Antibody Fv design against a DUF2218 domain-containing protein

The target is a DUF2218 domain-containing protein from Gammaproteobacteria, and the sequence used may be just one domain of it. The site is a largely helical surface with an adjoining loop.

Target sequence: MKTLKAHVSTPHGERYIARLCRHFSHKIPATWEGTRGEIHFDMGTCKLEANETALLLRAEAENGENVQTVADVTGSHLERFAAGGREGEKLTVAWAP

Starting Fv, heavy and light variable domains: VH: DVQLQESGPSLVKPSQTLSLTCSVTGDSIAKGYWSWIRKFPGNRLEYMGYVDEFGGTYYNPSLKSRISITRDTSKNQYYLDLNSVTTEDTATYYCANDDPIYWGQGTLVTVSA VL: DIVLTQSPATLSVTPGNSVSLSCRASQSVEDYLHWYQQKSHESPRLLIKYIDSLVSGIPSRFSGSGSGTDFTLSINSVETEDFGMYFCQQDLNYPLTFGGGTKLEIK

Folding the sequences together gives this model.
Amino acid sequence: MKTLKAHVSTPHGERYIARLCRHFSHKIPATWEGTRGEIHFDMGTCKLEANETALLLRAEAENGENVQTVADVTGSHLERFAAGGREGEKLTVAWAP
Amino acid sequence: DVQLQESGPSLVKPSQTLSLTCSVTGDSIAKGYWSWIRKFPGNRLEYMGYVDEFGGTYYNPSLKSRISITRDTSKNQYYLDLNSVTTEDTATYYCANDDPIYWGQGTLVTVSA
Amino acid sequence: DIVLTQSPATLSVTPGNSVSLSCRASQSVEDYLHWYQQKSHESPRLLIKYIDSLVSGIPSRFSGSGSGTDFTLSINSVETEDFGMYFCQQDLNYPLTFGGGTKLEIK
């Protein structure tokens, strides 16, 4: 089991969780409630949690290539949704073990 | 700047397959979501589907198994195939990038005997 | 599918006057409601995203309002370049759907 984590400073984490999970839910399993969410990609899982100042992301997969794919897909969608959304927020998602 | 350009035949006969190409410049189609949208006579717009950065697809259920969207990342092109067309498929077809708002210029395809 | 119903179908206006265009959703789309303009022989252009967020480069005479299921696009002091078709669009759920459009034309 390989893991990558990201801490994104934003007050809008709950909205981003809902947006991300809803976006993926039409074709893959994704669930969310309040400040928590999960997206179950074929190659791994991304878990999401928000508090008032941050959005926490955790990518998990069997190997390094897959966990990096989960991290890249989730991060790029978050960055696009934040920049193009109501918030108009430029985020950079940085992943670390 | 991202630019999208549709190409393909302007006339297709009923029961044939409508095939279109979207050529993209200024960005790689290996990232993001790449869509087809059509506008019927009378100005009704219909979202047809997309191909994503994994090569996965989503299709509007209204088109069921008639639609196929594919891509060739080496040519930076993606494609629409719509099978078994009828005159009701006459429309202007647009390629588009979902997340941002870039649309192609559109191409009119007429389905007529 | 979420149905978006736009009214009126056609709106005739003298340049300089103000107008409002209506979009009603068959179920709540929250704030995932956007407005496009399409002039003759052109591609659609995004005007307003998320109910009321004006896109960069769009004139401030355009504004949006509403919530949930009822939305309005307003144009203060219509200019001759504003004539054309206007569509609302939702992206809360797939498939993405568009309203039937309002044609804005000179009176």

Numbering is sequential along each chain, with no antibody scheme applied. Binder residues are marked heavy or light, and unmarked residues belong to the target. One helical stretch of the site presents R15, R19, R22, H23, H26 and K27. Another presents D72, V73, S76, H77, R80, F81 and G84, and leads into the loop residues G85 and R86.

All structures and outcomes here are computed, and none has been tested by experiment. Each round is built on, and compared with, the best design so far, called the reference.

Round 1 makes the replacements light D31Q/Y50D. Light D31, in CDR-L1, forms salt bridges with R15 and R86, while light Y50, in CDR-L2, lies against G85 and R86 and hydrogen-bonds to R86 through its backbone. Assuming the binder acquires both, the complex is predicted to be far less stable. The variant has no reliable pose, so its contacts are unknown. Glutamine gives up the charge that suits the arginines and aspartate gives up a broad ring, and either loss could be responsible. The starting design remains the reference.

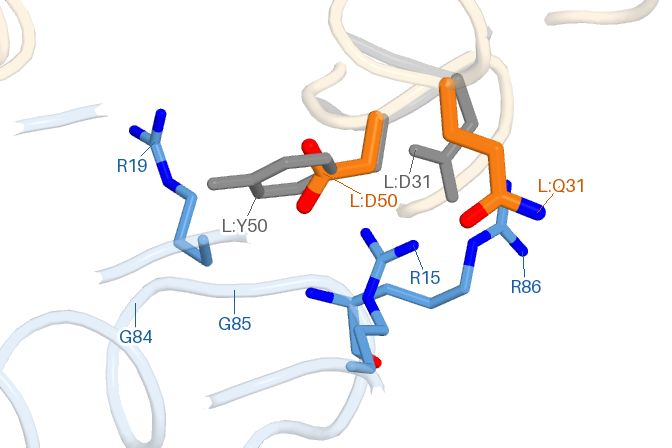
Light D31Q/Y50D laid onto the earlier pose near R15, R19 and G84 to R86, with old side chains gray, new ones orange and target residues blue. These views use one predicted model apiece and draw its polar contacts as dashes; the text goes by what most predictions agree on, which may be fewer bonds.

For round 2, consider light E30W/Y94H. Light E30, in CDR-L1, pairs with R22, and light Y94, in CDR-L3, rests on H26. Predicted affinity is lowered relative to the reference, and the pair is dropped. Again the binder cannot be placed with confidence. Tryptophan cannot reproduce the salt bridge to R22, which is a plausible cost, though the histidine may also contribute.

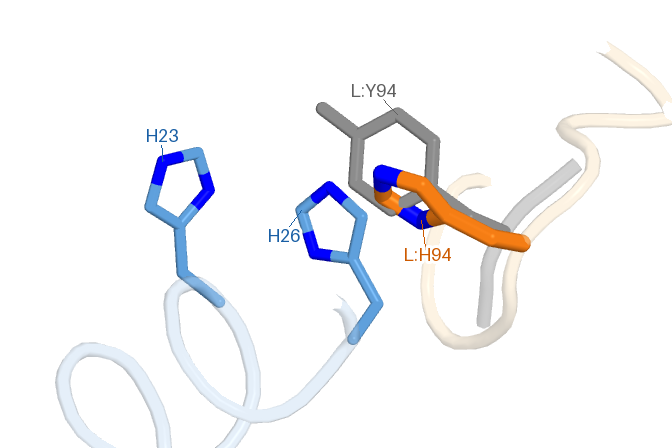
Light Y94H laid onto the earlier pose, beside H23 and H26.

Round 3 tries heavy F54Q/Y58H in CDR-H2, where heavy F54 covers T69 and V73 and heavy Y58 leans on H26. The binder is now expected to bind the target less readily, so neither replacement is kept. No trustworthy pose emerges. A flexible, polar glutamine is probably a poorer partner for V73 than a phenyl ring, and histidine offers H26 less surface than tyrosine.

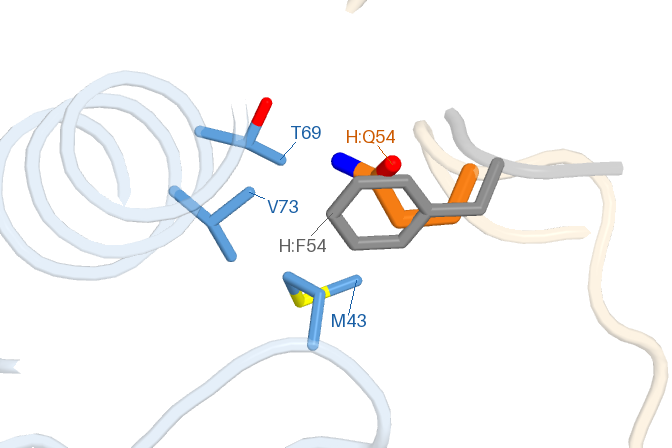
Heavy F54Q laid onto the earlier pose, with M43, T69 and V73.

Round 4 combines heavy Y50T with light L92Q. Heavy Y50, in CDR-H2, touches and hydrogen-bonds to H26, and light L92, in CDR-L3, sits against R22. The model says this weakens the interface, and the reference stands. The pose is too uncertain to read, but threonine likely falls short of the histidine that tyrosine reaches, and glutamine may fit R22 less well than leucine.

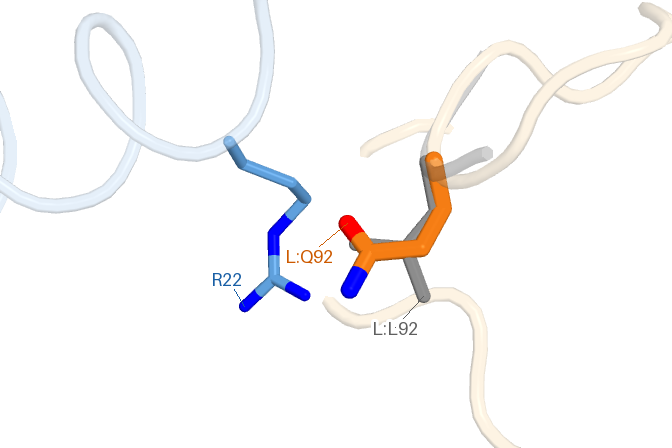
Light L92Q laid onto the earlier pose, next to R22.

Round 5 introduces heavy Y33M and light N93D. Heavy Y33, in CDR-H1, contacts and hydrogen-bonds to both H23 and H77, whereas light N93, in CDR-L3, only grazes R22. With these replacements the complex is predicted to be far more stable, and the variant becomes the reference. Heavy M33 keeps contact with H23 without the hydrogen bonds, light D93 still only brushes R22, and light Y50 gains a hydrogen bond to R19. These contacts do not account for so large a gain. Flexible methionine may fit more easily, or the extra negative charge may suit this basic surface.

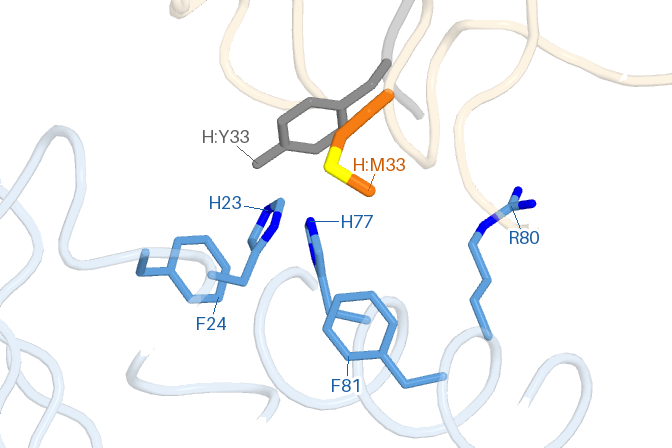
Heavy Y33M among H23, F24, H77, R80 and F81.

In round 6, take heavy D27E and light Y32V. Heavy D27, in CDR-H1, has no lasting contact with the target, and light Y32, in CDR-L1, lies against R19. Computed affinity falls, and both are discarded. Neither new side chain holds on to the target, and heavy D99 loses its packing against R80. The valine is the likelier cause, since it is too short to cover the arginine as the ring does.

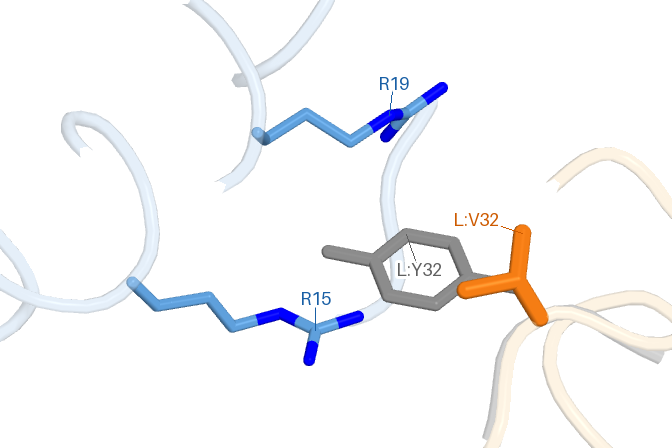
Light Y32V with R15 and R19.

Round 7 brings in heavy G56S and light S53V. Heavy G56, in CDR-H2, is only just in touch with K27, and light S53, in CDR-L2, makes no consistent contact. The binder is predicted to bind more readily, and this design takes over as the reference. Heavy S56 hydrogen-bonds to K27, and light V53 settles against R86. Elsewhere, light D91 gains a backbone hydrogen bond to R19 and light Y94 a hydrogen bond to H23, while the light D31 bridge to R86, the light Y50 bond to R19 and the heavy D99 contact with F81 are lost. Both replacements plausibly help by putting an underused position to work.

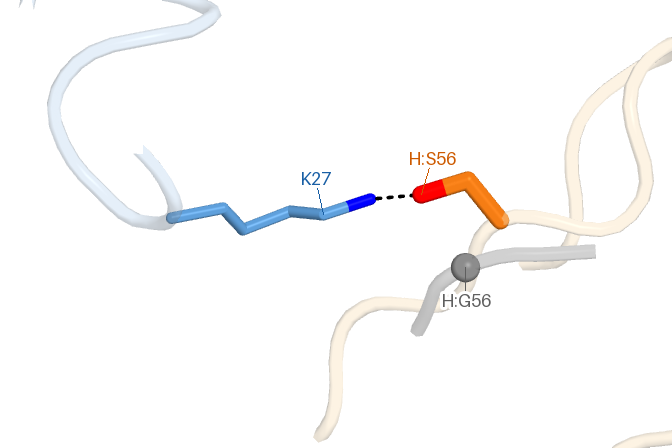
Heavy G56S beside K27.

Round 8 tests heavy D98Y with light Y94Q. Heavy D98, in CDR-H3, scarcely reaches R80, and light Y94 by now contacts H23 and H26 and hydrogen-bonds to H23. According to the model the interface is strengthened, and both are carried into the new reference. Heavy Y98 packs against H23 and hydrogen-bonds to it, while light Q94 keeps only H26 and heavy M33 leaves H23. Light Y32 also gains contact with R15, and light D93 with R22. H23 appears to pass from one tyrosine to another, with the slimmer glutamine perhaps making room.

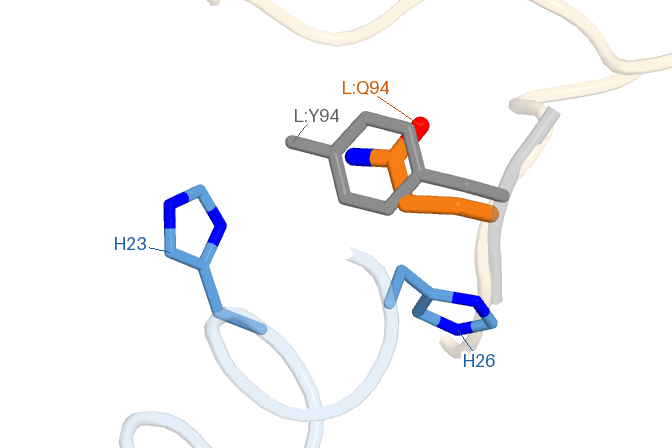
Light Y94Q with H23 and H26.

Round 9 pairs heavy Y50D with light Y32W. In the reference, heavy Y50 touches and hydrogen-bonds to H23, and light Y32 spans R15 and R19. Should the binder take on both, the modelled complex is much less stable, and the pair is set aside. No dependable pose is found. Aspartate probably lacks the reach needed for H23, and tryptophan may be too bulky beside the arginines.

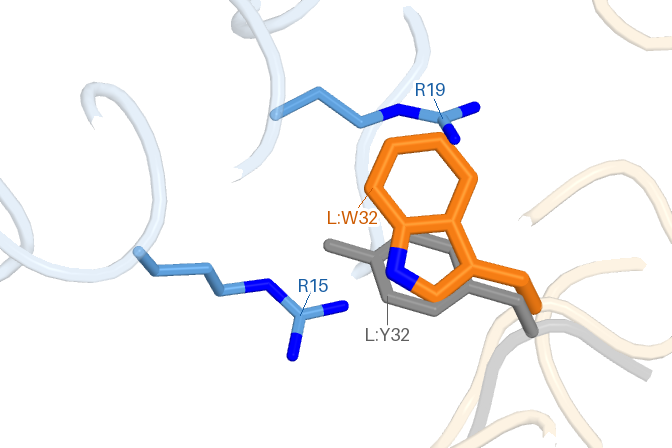
Light Y32W laid onto the earlier pose, with R15 and R19.

For round 10, consider light L92Y/Q94R, at the CDR-L3 positions resting on R22 and H26 respectively. Predicted affinity drops, and the reference is unchanged. Light Y92 still meets R22, and light R94 contacts H23 and H26 and hydrogen-bonds to the H23 backbone. The heavy chain gains a backbone bond from T57 to K27, but heavy D52 loses its salt bridge to K27, heavy Y50 its packing on H23 and heavy M33 its contact with R80. The long, positive arginine may be disturbing its heavy-chain neighbors, so that local gains cost more elsewhere.

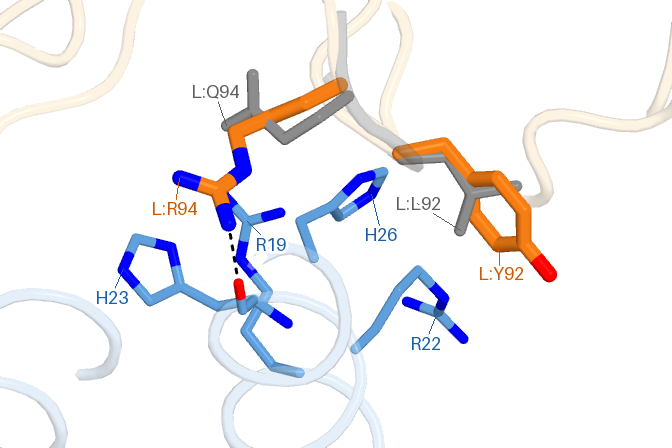
Light L92Y/Q94R with R19, R22, H23 and H26.

Round 11 makes light D31N/D91R. Light D31 is salt-bridged to R15, and light D91, in CDR-L3, holds R19 through a salt bridge and a backbone hydrogen bond. The binder is expected to bind far less readily, and neither is retained. Light N31 merely skims R15 and R86, light R91 has no stable contact, and light Y32 slips off R15. Neutralizing one acid and reversing the other likely destroys the charge match with these arginines.

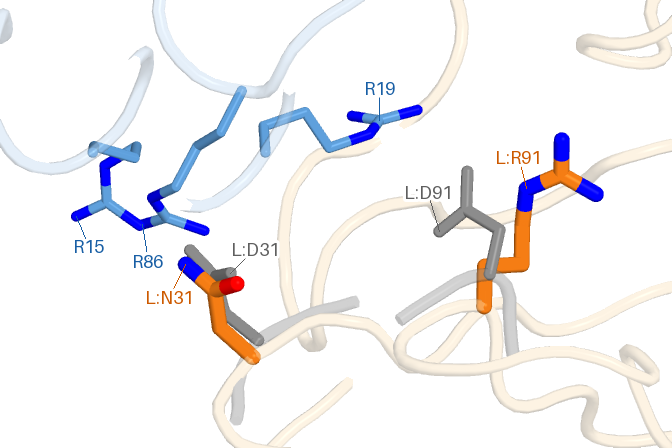
Light D31N/D91R with R15, R19 and R86.

Round 12 applies light Y32D/Y50L. Light Y32 covers R15 and R19, while light Y50 lies on G85 and R86, bonds to R86 through its own backbone and hydrogen-bonds to the G84 backbone. The model finds a much weaker interface, so the reference stays. Light D32 hardly reaches R19, and light L50 keeps the loop contacts but loses the G84 bond. The heavy chain shifts too: heavy F54 leaves S76 and H77 and heavy S56 loses its bond to K27, despite some new packing on H77 and K27. An acid near arginines is evidently not enough, and light position 32 seems to need its ring.

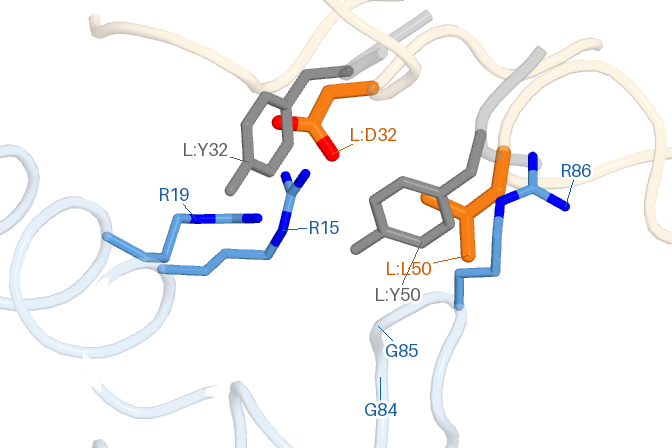
Light Y32D/Y50L with R15, R19 and G84 to R86.

Round 13 tries heavy F54W and light Y50F. Heavy F54 lies across D72, V73, S76 and H77, and light Y50 sits on the loop with its hydrogen bond to G84. Given both replacements, the complex is predicted to be about as stable as before, and the reference is kept. Heavy W54 covers the same residues, and heavy M33 picks up H77. Light F50 retains the loop contacts and packs against G84 in place of the hydrogen bond. Unless the two effects cancel, the hydroxyl is dispensable here and heavy position 54 has room for a larger ring.

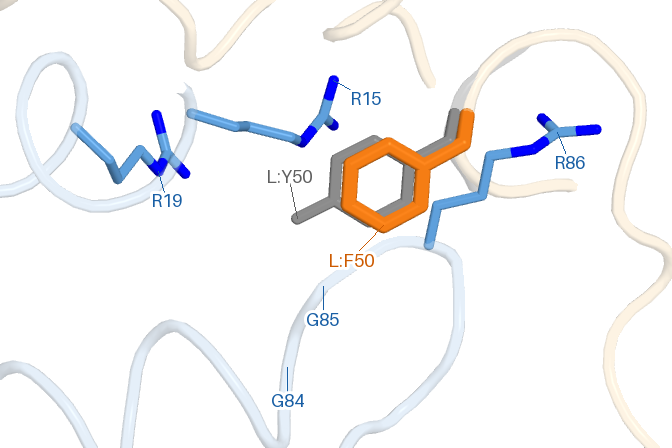
Light Y50F with R15, R19 and G84 to R86.

In round 14, take heavy Y98F and light Y32R, which alter the tyrosine bonded to H23 and the one covering R15 and R19. Computed affinity is sharply lowered, and the pair is dropped. Heavy F98 has no persistent contact, and heavy M33 returns to H23. Light R32 touches R19 but brings like charges together, while light D91 loses its hold on R19 and heavy Y58 leaves H26. Repulsion at R19 and the missing hydroxyl at H23 are both credible causes.

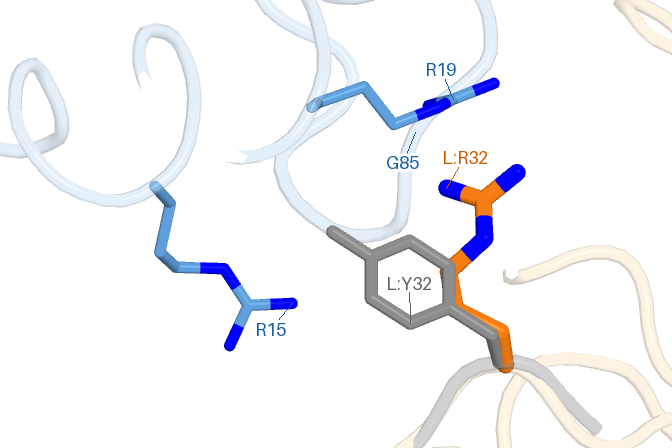
Light Y32R with R15, R19 and G85.

Round 15 introduces light Y50W/D91W, at the tyrosine on the G84 to R86 stretch and the aspartate paired with R19. The binder is predicted to bind less readily, and the variant is not kept. Light W50 preserves the G85 and R86 contacts without the G84 bond, and light V53 comes away from R86. Light W91 rests against R19, while heavy M33 gains F81 and heavy Y50 a hydrogen bond to K27. Packing is probably a poor substitute for the R19 salt bridge, and light W50 may crowd its neighbor.

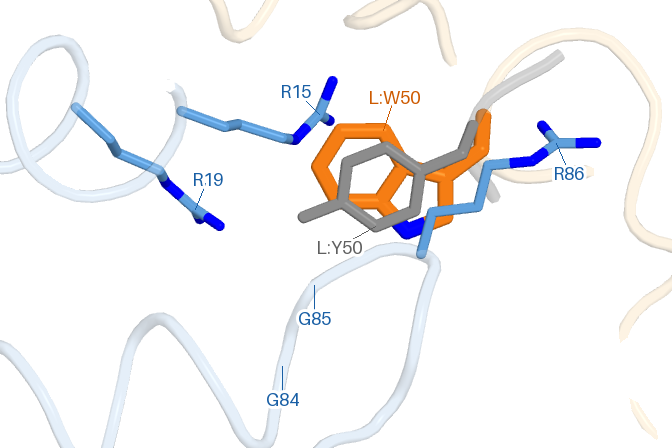
Light Y50W with R15, R19 and G84 to R86.

Round 16 makes heavy Y50L/D52H in CDR-H2, where heavy Y50 hydrogen-bonds to H23 and heavy D52 pairs with K27. The model says the interface weakens, and the reference holds. Heavy L50 makes no regular contact, and heavy H52 lies against H77 instead. Heavy E53 loses its salt bridge to R80 and heavy S56 its bond to K27. New contacts from heavy M33, heavy T57 and light Q94 apparently cannot make up for these losses.

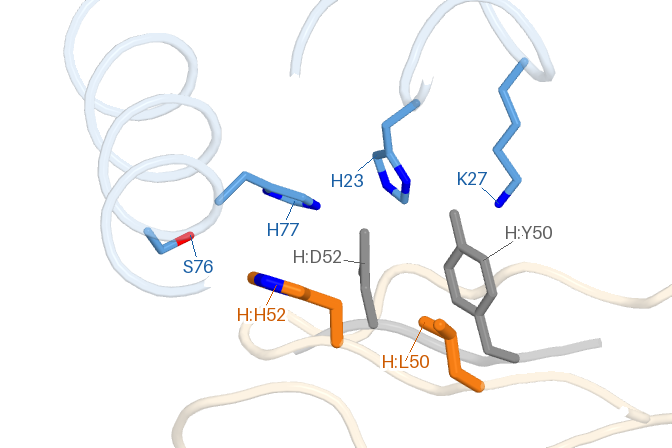
Heavy Y50L/D52H with H23, K27, S76 and H77.

The best design overall is the round 8 reference, carrying heavy Y33M/G56S/D98Y and light S53V/N93D/Y94Q. It is predicted to bind far better than the start, with a confidently modelled interface.

Final sequence: VH: DVQLQESGPSLVKPSQTLSLTCSVTGDSIAKGMWSWIRKFPGNRLEYMGYVDEFGSTYYNPSLKSRISITRDTSKNQYYLDLNSVTTEDTATYYCANYDPIYWGQGTLVTVSA VL: DIVLTQSPATLSVTPGNSVSLSCRASQSVEDYLHWYQQKSHESPRLLIKYIDVLVSGIPSRFSGSGSGTDFTLSINSVETEDFGMYFCQQDLDQPLTFGGGTKLEIK

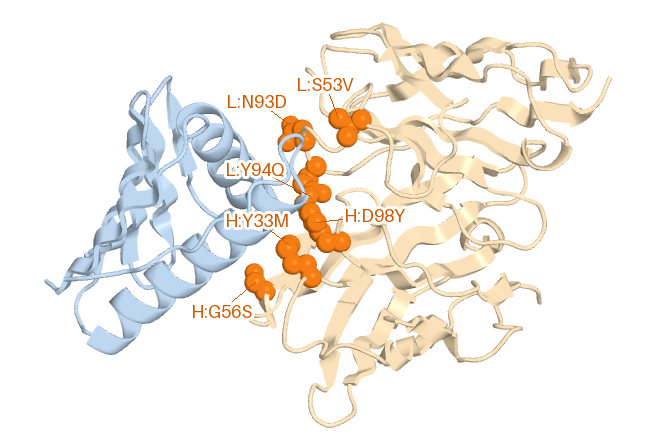
The whole final complex, with the target pale blue, the binder pale orange and side chains that differ from the start as orange spheres.

Since every round changes two residues, preferences at single positions are inferences. The predictions favor acids facing the target's basic residues: light D31 at R15, light D91 at R19, light E30 at R22, light D52 at R86, heavy D52 at K27 and heavy E53 at R80. They favor tyrosine at light 32 over R15 and R19, and at heavy 50 and 98, where it can both pack against and hydrogen-bond to H23. Light 50 suits tyrosine or phenylalanine on the loop, and heavy 54 suits phenylalanine or tryptophan near V73.

Around these, the favored design has heavy M33 against R80, heavy S56 bonded to K27, light V53 on R86, light L92 and D93 at R22, and heavy Y58 and light Q94 at H26. The predictions argue against adding arginine to this already positive interface, removing acids that form salt bridges, and trading the rings at light 32 or heavy 50 for short side chains, even acidic ones.